Student: The target is a bacterial lysozyme, or possibly one domain of it. Its sequence is: MRKLLFILMVLPFTLNVRAEDPPSMLEKAVSNIKRWEGWHRGKMPYIGFGHRLLPHEKLTENLSEAQADSLLRCDLERCLKVFRKYGKDSLLLSLLGFNVGCYRLIGNGKIPKSRLIQKLESGDRDIYREYISFRCYQGKVIPSIERRRKEEFELFYIP

The binder is a nanobody, numbered sequentially along the chain rather than by an antibody scheme. It starts as: QVQLQESGGGLVQAGGSLRLSCAASGSIIDIYAMGWYRQAPGKEREFVATIEEDDSTYYADSVKGRFTISRDNAKNTVYLQMNSLKPEDTAVYYCAVEVRGFPRSVPPKVYWGQGTQVTVSS

Co-folded model of the target and the binder:
């Protein structure tokens, strides 16, 4: 019994993915971001699929799609680490945080924690209204952003 | 609008240490990154260090292992701890804050501090 439990504890955390398997939730999230962001051209410091070029990076707008895909995945992984403690909500929160910023969600001393995160931390996962609320710019609802929020919730919220 | 208030520069001997501070105030909710740049006499302004909203840090090769960037979220303040200072670190150090554009068709905006002189004597 102890040896069997030890073996289960050392199993790899990654799944083996075959060519005929359906896309993972992570792969669906990457595709969803690419569709909403499109290809950024003439939008420095944004390059590729919306990667913000960092001062030490030696990339240009002429990067390949493969490089842009790799950068997007790294950026999404950083968001996933920020939201890791929210369990099955972490991917949905990362899609939002990628678009609107981490401080807007988790707060930052003088910036209060969002109602969305407050609800989740109280154990309340009935968060549609709070999630959709991230749709405004300068006090006005932006219809395309509202559509993005609704689609993200529909596809990535896990009951 | 973001307002920046820098402090901590000065004169120090080679091998010494200094700690720079930069406090951000105003419309801080959309800050993407906080960082430090420097400009030596007769040279272009160059990147030193940055800390991202997820606490990821990045450094210029010339300062790796000697400088440490950090922040205090309660004060919305970024720090640069500079150890093992060399005469070639002599420069005006500028705090920089990058504010997110939204939607992404709006480019991000960078706010600069007024600069603080760091002089390292041999």
């Amino acid at each position: 019994m102890r040896k069997l439990l030890f073996i289960l504890m050392v199993l790899p955390f990654t799944l083996n993915v075959r060519a005929e398997d359906p896309p993972s939730m992570l792969e669906k999230a990457v595709s969803n971001i690419k569709r909403w962001e499109g290809w950024h051209r003439g939008k420095m410091p944004y390059i590729g699929f919306g990667h913000r070029l960092l001062p030490h990076e030696k990339l240009t707008e002429n990067l390949s799609e493969a490089q842009a895909d790799s950068l997007l995945r790294c950026d999404l992984e950083r968001c996933l680490k920020v939201f890791r403690k929210y369990g099955k909500d972490s991917l949905l929160l990362s899609l939002l945080g990628f678009n609107v910023g981490c401080y807007r969600l988790i707060g930052n001393g003088k910036i209060p924690k969002s109602r969305l995160i407050q609800k989740l931390e109280s154990g309340d996962r009935d968060i549609y209204r709070e999630y959709i609320s991230f749709r405004c710019y300068q006090g006005k609802v932006i219809p395309s952003i509202e559509r993005r929020r609704k689609e993200e919730f529909e596809l990535f919220y896990i009951p | 609008q973001v307002q920046l208030q820098e402090s901590g520069g000065g004169l120090v001997q080679a091998g010494g240490s200094l700690r720079l501070s930069c406090a951000a105030s105003g419309s801080i909710i959309d800050i993407y990154a906080m960082g430090w740049y420097r400009q030596a006499p007769g040279k272009e302004r160059e990147f030193v260090a940055t800390i991202e909203e997820d606490d990821s840090t990045y450094y210029a090769d010339s300062v790796k292992g000697r400088f440490t960037i950090s922040r205090d979220n309660a004060k919305n303040t970024v720090y640069l701890q500079m150890n093992s200072l060399k005469p070639e670190d002599t420069a005006v150090y500028y705090c920089a804050v990058e504010v997110r554009g939204f939607p992404r068709s709006v480019p991000p905006k960078v706010y600069w501090g007024q600069g603080t002189q760091v002089t390292v004597s041999s």

What is the site like?

Tutor: It spans helices and loops, mixing basic residues (R52, R78, R104, K110) with aromatic and nonpolar ones (Y46, L54, V100, Y137). Both chains have an R104, so watch which is meant. The complexes are computer models, and every binding outcome is a prediction drawn from them.

Student: In CDR3, the binder's F102 rests against target V100, C136, Y137 and I145. Which way does F102Y shift affinity?

Tutor: Neither way; predicted affinity is about the same, so the starting design stays. The tyrosine keeps target V100 and C136 and hydrogen-bonds to the F134 backbone, but leaves Y137 and I145. The new bond may simply offset the lost packing.

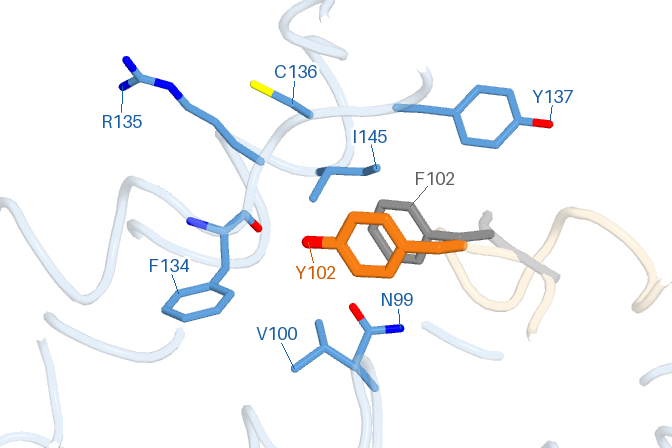
F102Y near target V100, F134, C136 and Y137, with the old side chain gray, the new one orange and target residues blue. Here and below, any dashes link polar atoms that lie close in one sampled model; only those that persist from model to model count as bonds in the text.

Student: Y58, in CDR2, lies against target L54 and H56. Verdict on Y58R?

Tutor: Strongly detrimental, by prediction. No reliable pose emerges, so there are no new contacts to read. A flexible, charged arginine is probably a poor substitute for a flat ring against leucine and histidine.

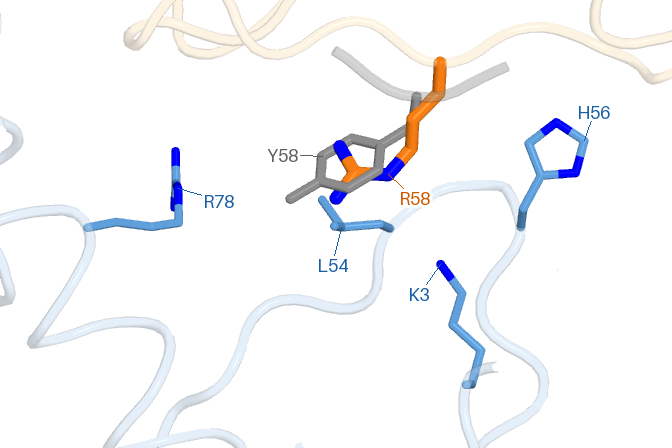
Y58R with target L54, H56 and R78.

Student: The binder's R104 forms a salt bridge with target E37, touches H40 and Y46, and hydrogen-bonds to the G50 and F98 backbones. Does R104K make a better or a worse binder?

Tutor: Neither; it is predicted to stay comparable, and the edit is not kept. Lysine loses the salt bridge but retains both backbone bonds and adds a main-chain bond to target Y46. Those may compensate.

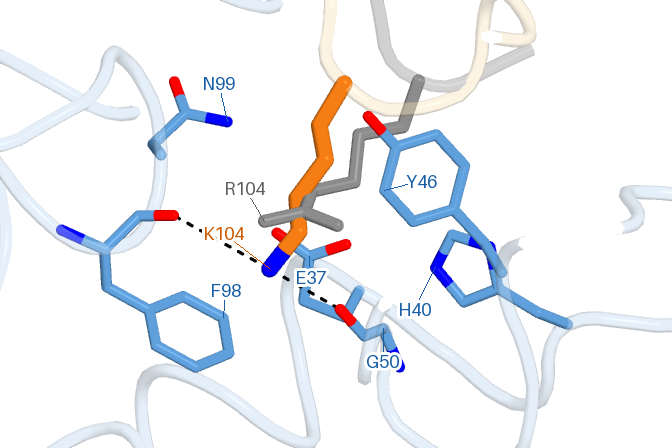
Binder edit R104K among target E37, Y46, G50 and F98.

Student: Binder R100 touches target V100, and binder P108 sits against target P45 and Y46. Where does R100N+P108F move affinity?

Tutor: Downward; predicted affinity drops, and the pose is uncertain. Asparagine may be too short, or phenylalanine may crowd the site and loosen a loop that proline stiffens. The two effects cannot be separated.

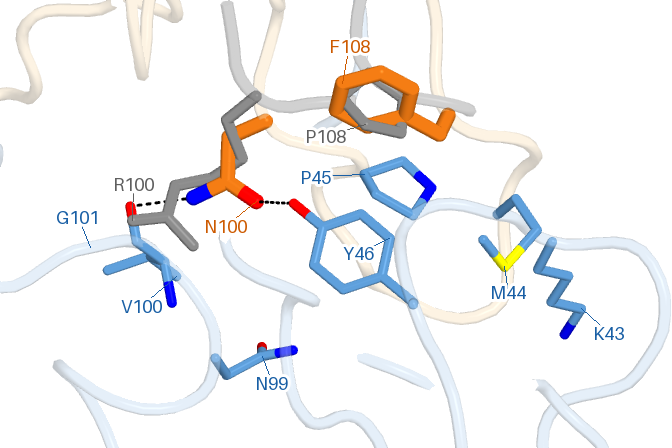
R100N+P108F with target P45, Y46 and V100.

Student: Binder S56 only grazes target R78, as binder S105 does target K43. Verdict on S56R+S105G?

Tutor: Neutral in the prediction, so neither is kept. R56 lies against target R78, where charge repulsion may cancel the added contact. G105 just brushes target H40, K43 and Y46.

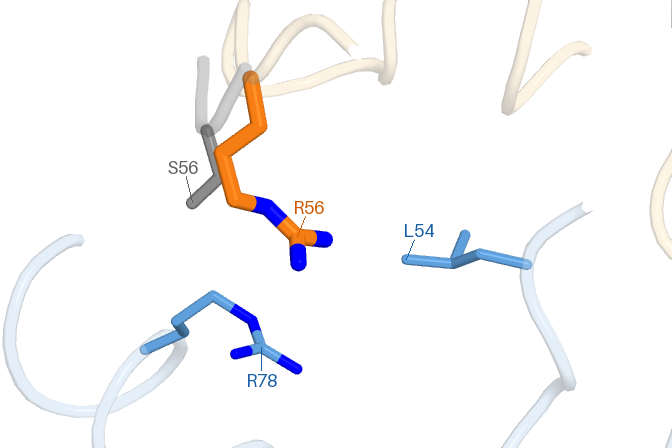
S56R beside target L54 and R78.

Student: Y32, in CDR1, leans on target R52, and binder F102 still occupies the patch around target V100 and Y137. Is Y32D+F102Y better or worse?

Tutor: A better binder, as modelled, and now the best design so far. The pose shifts, and D32 forms a salt bridge with target R52. Y102 contacts target N99, V100, Y137 and I145 and hydrogen-bonds to the target's R104. Since F102Y alone is neutral, the new charge pair is the likely source of the gain, though it may depend on having the tyrosine too.

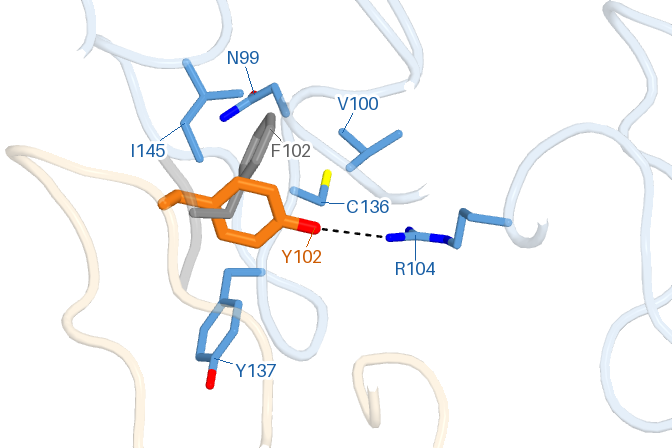
F102Y with target N99, V100, R104 and Y137, the old binder laid onto the new pose.

Student: On that design, binder D55 has no steady partner, and binder V106 touches target Y137. Which way does D55G+V106I shift affinity?

Tutor: Downward; affinity is expected to fall. I106 still touches target Y137, but the pose moves. CDR3 gains some packing, while binder I28 and I29 lose target K110 and R104, respectively. Either a looser CDR2 or extra bulk at 106 could be responsible.

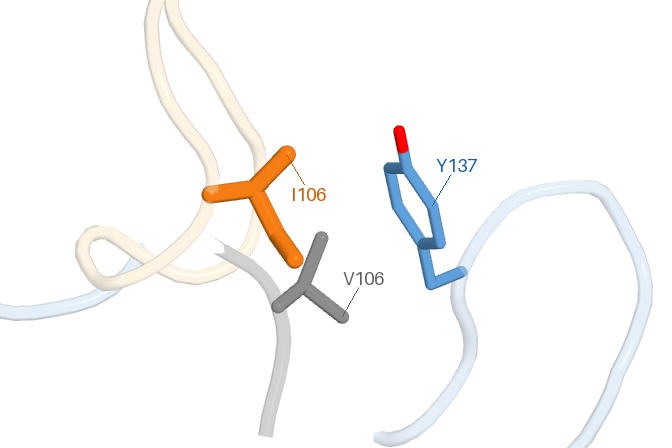
V106I, from D55G+V106I, beside target Y137.

Student: And the verdict on V106I alone, changing only that valine against target Y137?

Tutor: Detrimental, the prediction says, with no dependable pose. This edit can therefore hurt without D55G, perhaps because there is little room for another carbon.

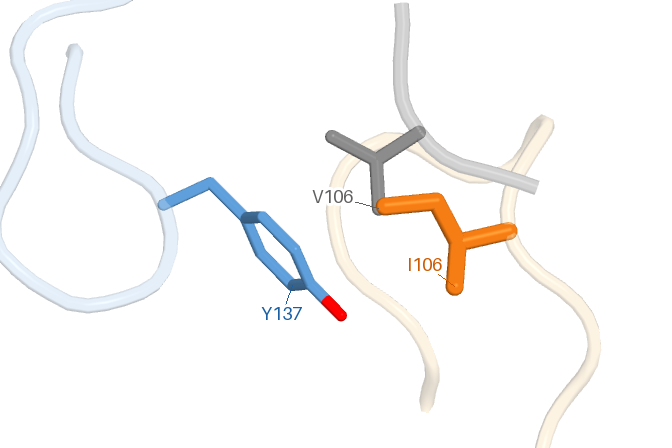
V106I alone, with target Y137.

Student: Binder G101 makes a backbone hydrogen bond to target Y46. Does G101A give a better or a worse binder?

Tutor: A far better one, by prediction, and it joins Y32D+F102Y in the best design so far. A101 keeps the same bond, and the changes appear elsewhere. Binder R100 and Y102 gain backbone hydrogen bonds to target Y137 and N99, respectively, and binder D30 bonds to target Q138, while a few other contacts lapse. Alanine allows fewer backbone shapes than glycine, so it may settle CDR3 into one that fits.

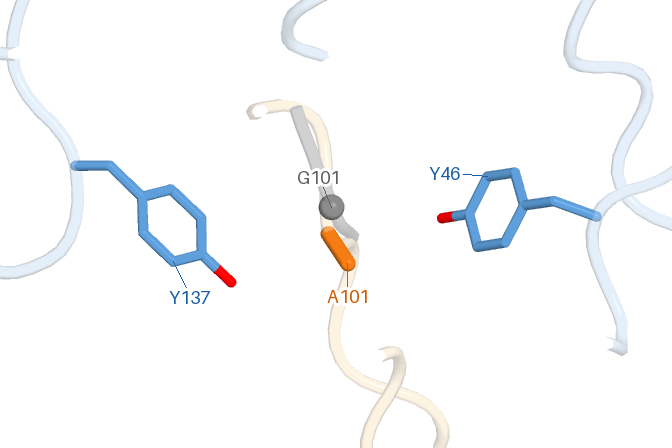
G101A with target Y46 and Y137.

Student: Binder Y58 still lies against target L54 and H56. Where does Y58T take affinity?

Tutor: Sharply downward in the prediction, and the binder cannot be placed with confidence. Threonine keeps a hydroxyl but probably cannot cover the surface that the ring does.

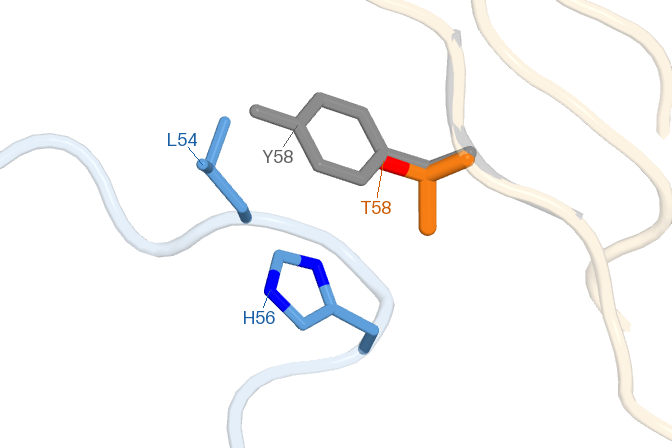
Y58T with target L54 and H56, the variant laid onto the earlier design's pose.

Student: With A101 in place, binder V106 still meets target Y137. Verdict on V106I here?

Tutor: Strongly detrimental, as computed. Isoleucine keeps that contact, but binder I29 loses target R104 and binder D30 loses target Q138. The local packing doesn't explain the drop; the larger side chain may nudge the binder enough to disturb CDR1.

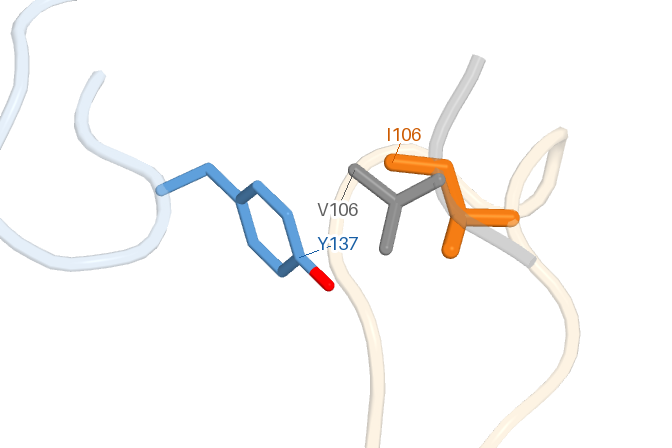
V106I in the A101 design, beside target Y137.

Student: Binder R104 now lies against target E37, hydrogen-bonds to the E37 and W39 backbones, and bonds through its own backbone to target K43. Binder Y58 still covers target L54 and H56. Is Y58F+R104Y better or worse?

Tutor: A far worse binder is predicted, with no trustworthy pose. A rigid, neutral tyrosine probably cannot reproduce arginine's hydrogen bonds, but losing the hydroxyl at 58 could also matter. Neither edit can be blamed alone.

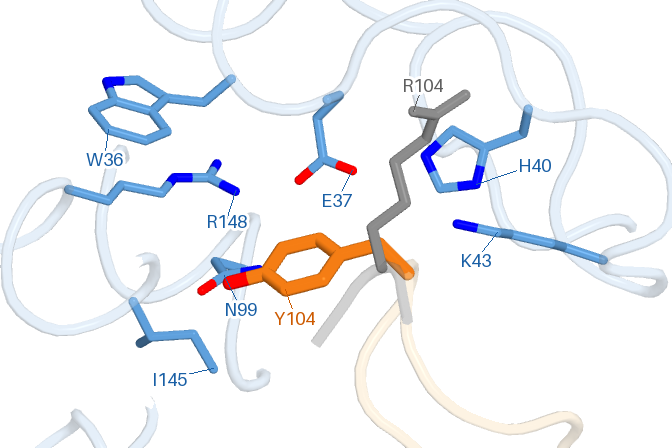
Binder edit R104Y among target W36, E37, H40 and K43.

Student: I28, in CDR1, now only skims target K110. Which way does I28T shift affinity?

Tutor: Downward; predicted affinity drops steeply, and the pose is unresolved. So faint a contact doesn't explain that. Isoleucine may help hold CDR1 in shape.

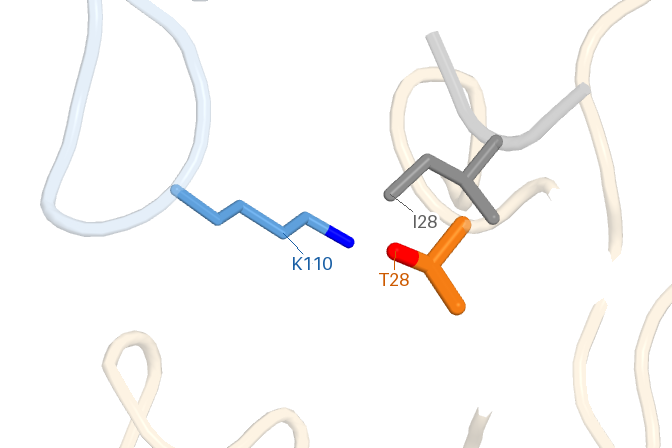
I28T beside target K110.

Student: Binder P103 and V106 both rest on target Y137. Verdict on P103A+V106I?

Tutor: Detrimental, according to the model. A103 touches target I145 instead, and I106 stays on Y137. Despite some new packing nearby, binder D30, R100 and Y102 lose hydrogen bonds to target Q138, Y137 and C136, respectively. V106I is unfavorable by itself, so the loss cannot be pinned on removing proline.

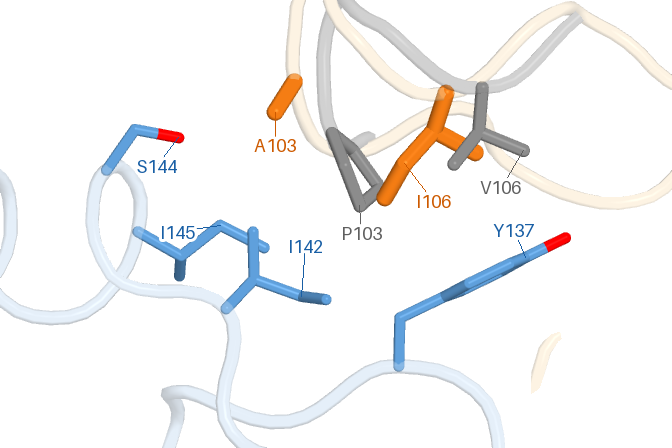
P103A+V106I with target Y137, I142 and I145.

Student: Neither D55 nor S56 in CDR2 has a lasting contact with the target. Does D55G+S56D make a better or a worse binder?

Tutor: A much worse one, by prediction, without a reliable pose. The contacts offer no explanation. Adding a glycine and moving the charge might reshape the turn and displace neighbors that do touch the target.

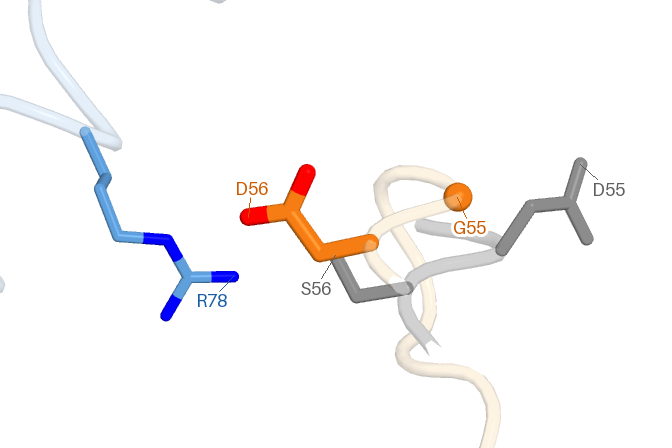
D55G+S56D with target R78.

Student: Binder V106 contacts target Y137, while binder V110 has no steady partner. Where does V106I+V110T send affinity?

Tutor: Downward; a large drop is predicted. I106 remains on target Y137, and T110 finds no steady contact. Binder D30 and Y102 lose their bonds to target Q138 and C136, and binder P103 leaves target Y137. V106I could account for the drop, leaving the effect of V110T unknown.

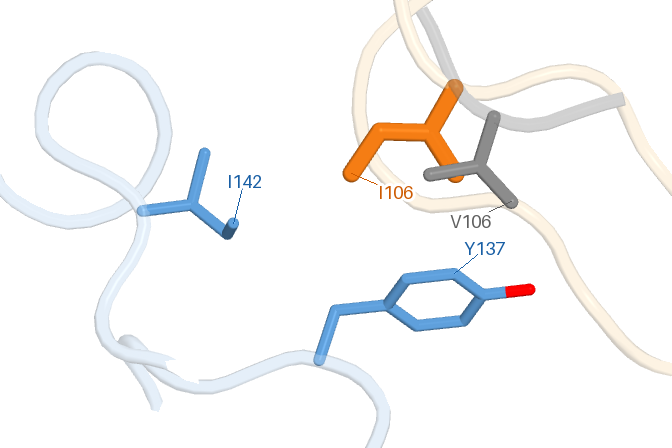
V106I, from V106I+V110T, with target Y137 and I142.

Student: Which design is best overall?

Tutor: Y32D+G101A+F102Y. It is predicted to bind far better than the start, with moderate confidence in the modelled interface. Its sequence is: QVQLQESGGGLVQAGGSLRLSCAASGSIIDIDAMGWYRQAPGKEREFVATIEEDDSTYYADSVKGRFTISRDNAKNTVYLQMNSLKPEDTAVYYCAVEVRAYPRSVPPKVYWGQGTQVTVSS

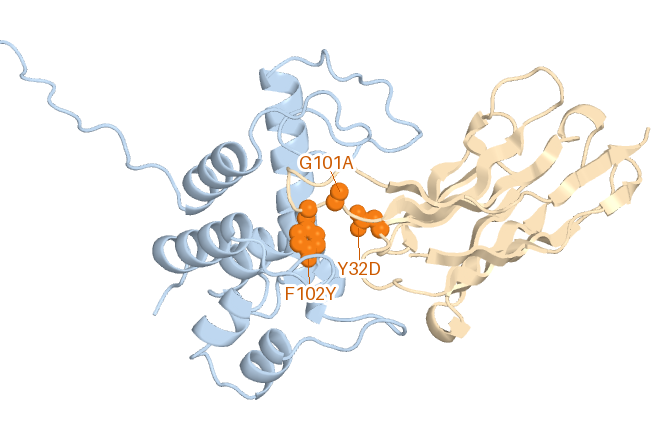
The final complex, with the target pale blue, the binder pale orange and the side chains of Y32D+G101A+F102Y as orange spheres.

Student: What does this target want from a binder?

Tutor: The predictions favor acidic side chains around target R52, supplied by binder D32, E52 and E98. In CDR3 they favor alanine over glycine at 101, flanked by R100 and an aromatic residue at 102, which engage target N99, V100 and Y137. Binder P103 and V106 add compact nonpolar contacts with target Y137, and binder P108 does the same at target P45 and Y46. A long, positive side chain suits binder position 104, where lysine is comparable to arginine in the starting design. Tyrosine suits position 58, against target L54 and H56.

They disfavor arginine or threonine at binder position 58, threonine at 28, and isoleucine at 106, small as that change looks. R100N+P108F, Y58F+R104Y and D55G+S56D are disfavored as pairs. They also favor caution with loop residues that hardly touch the target, since these may hold the contacting residues in place.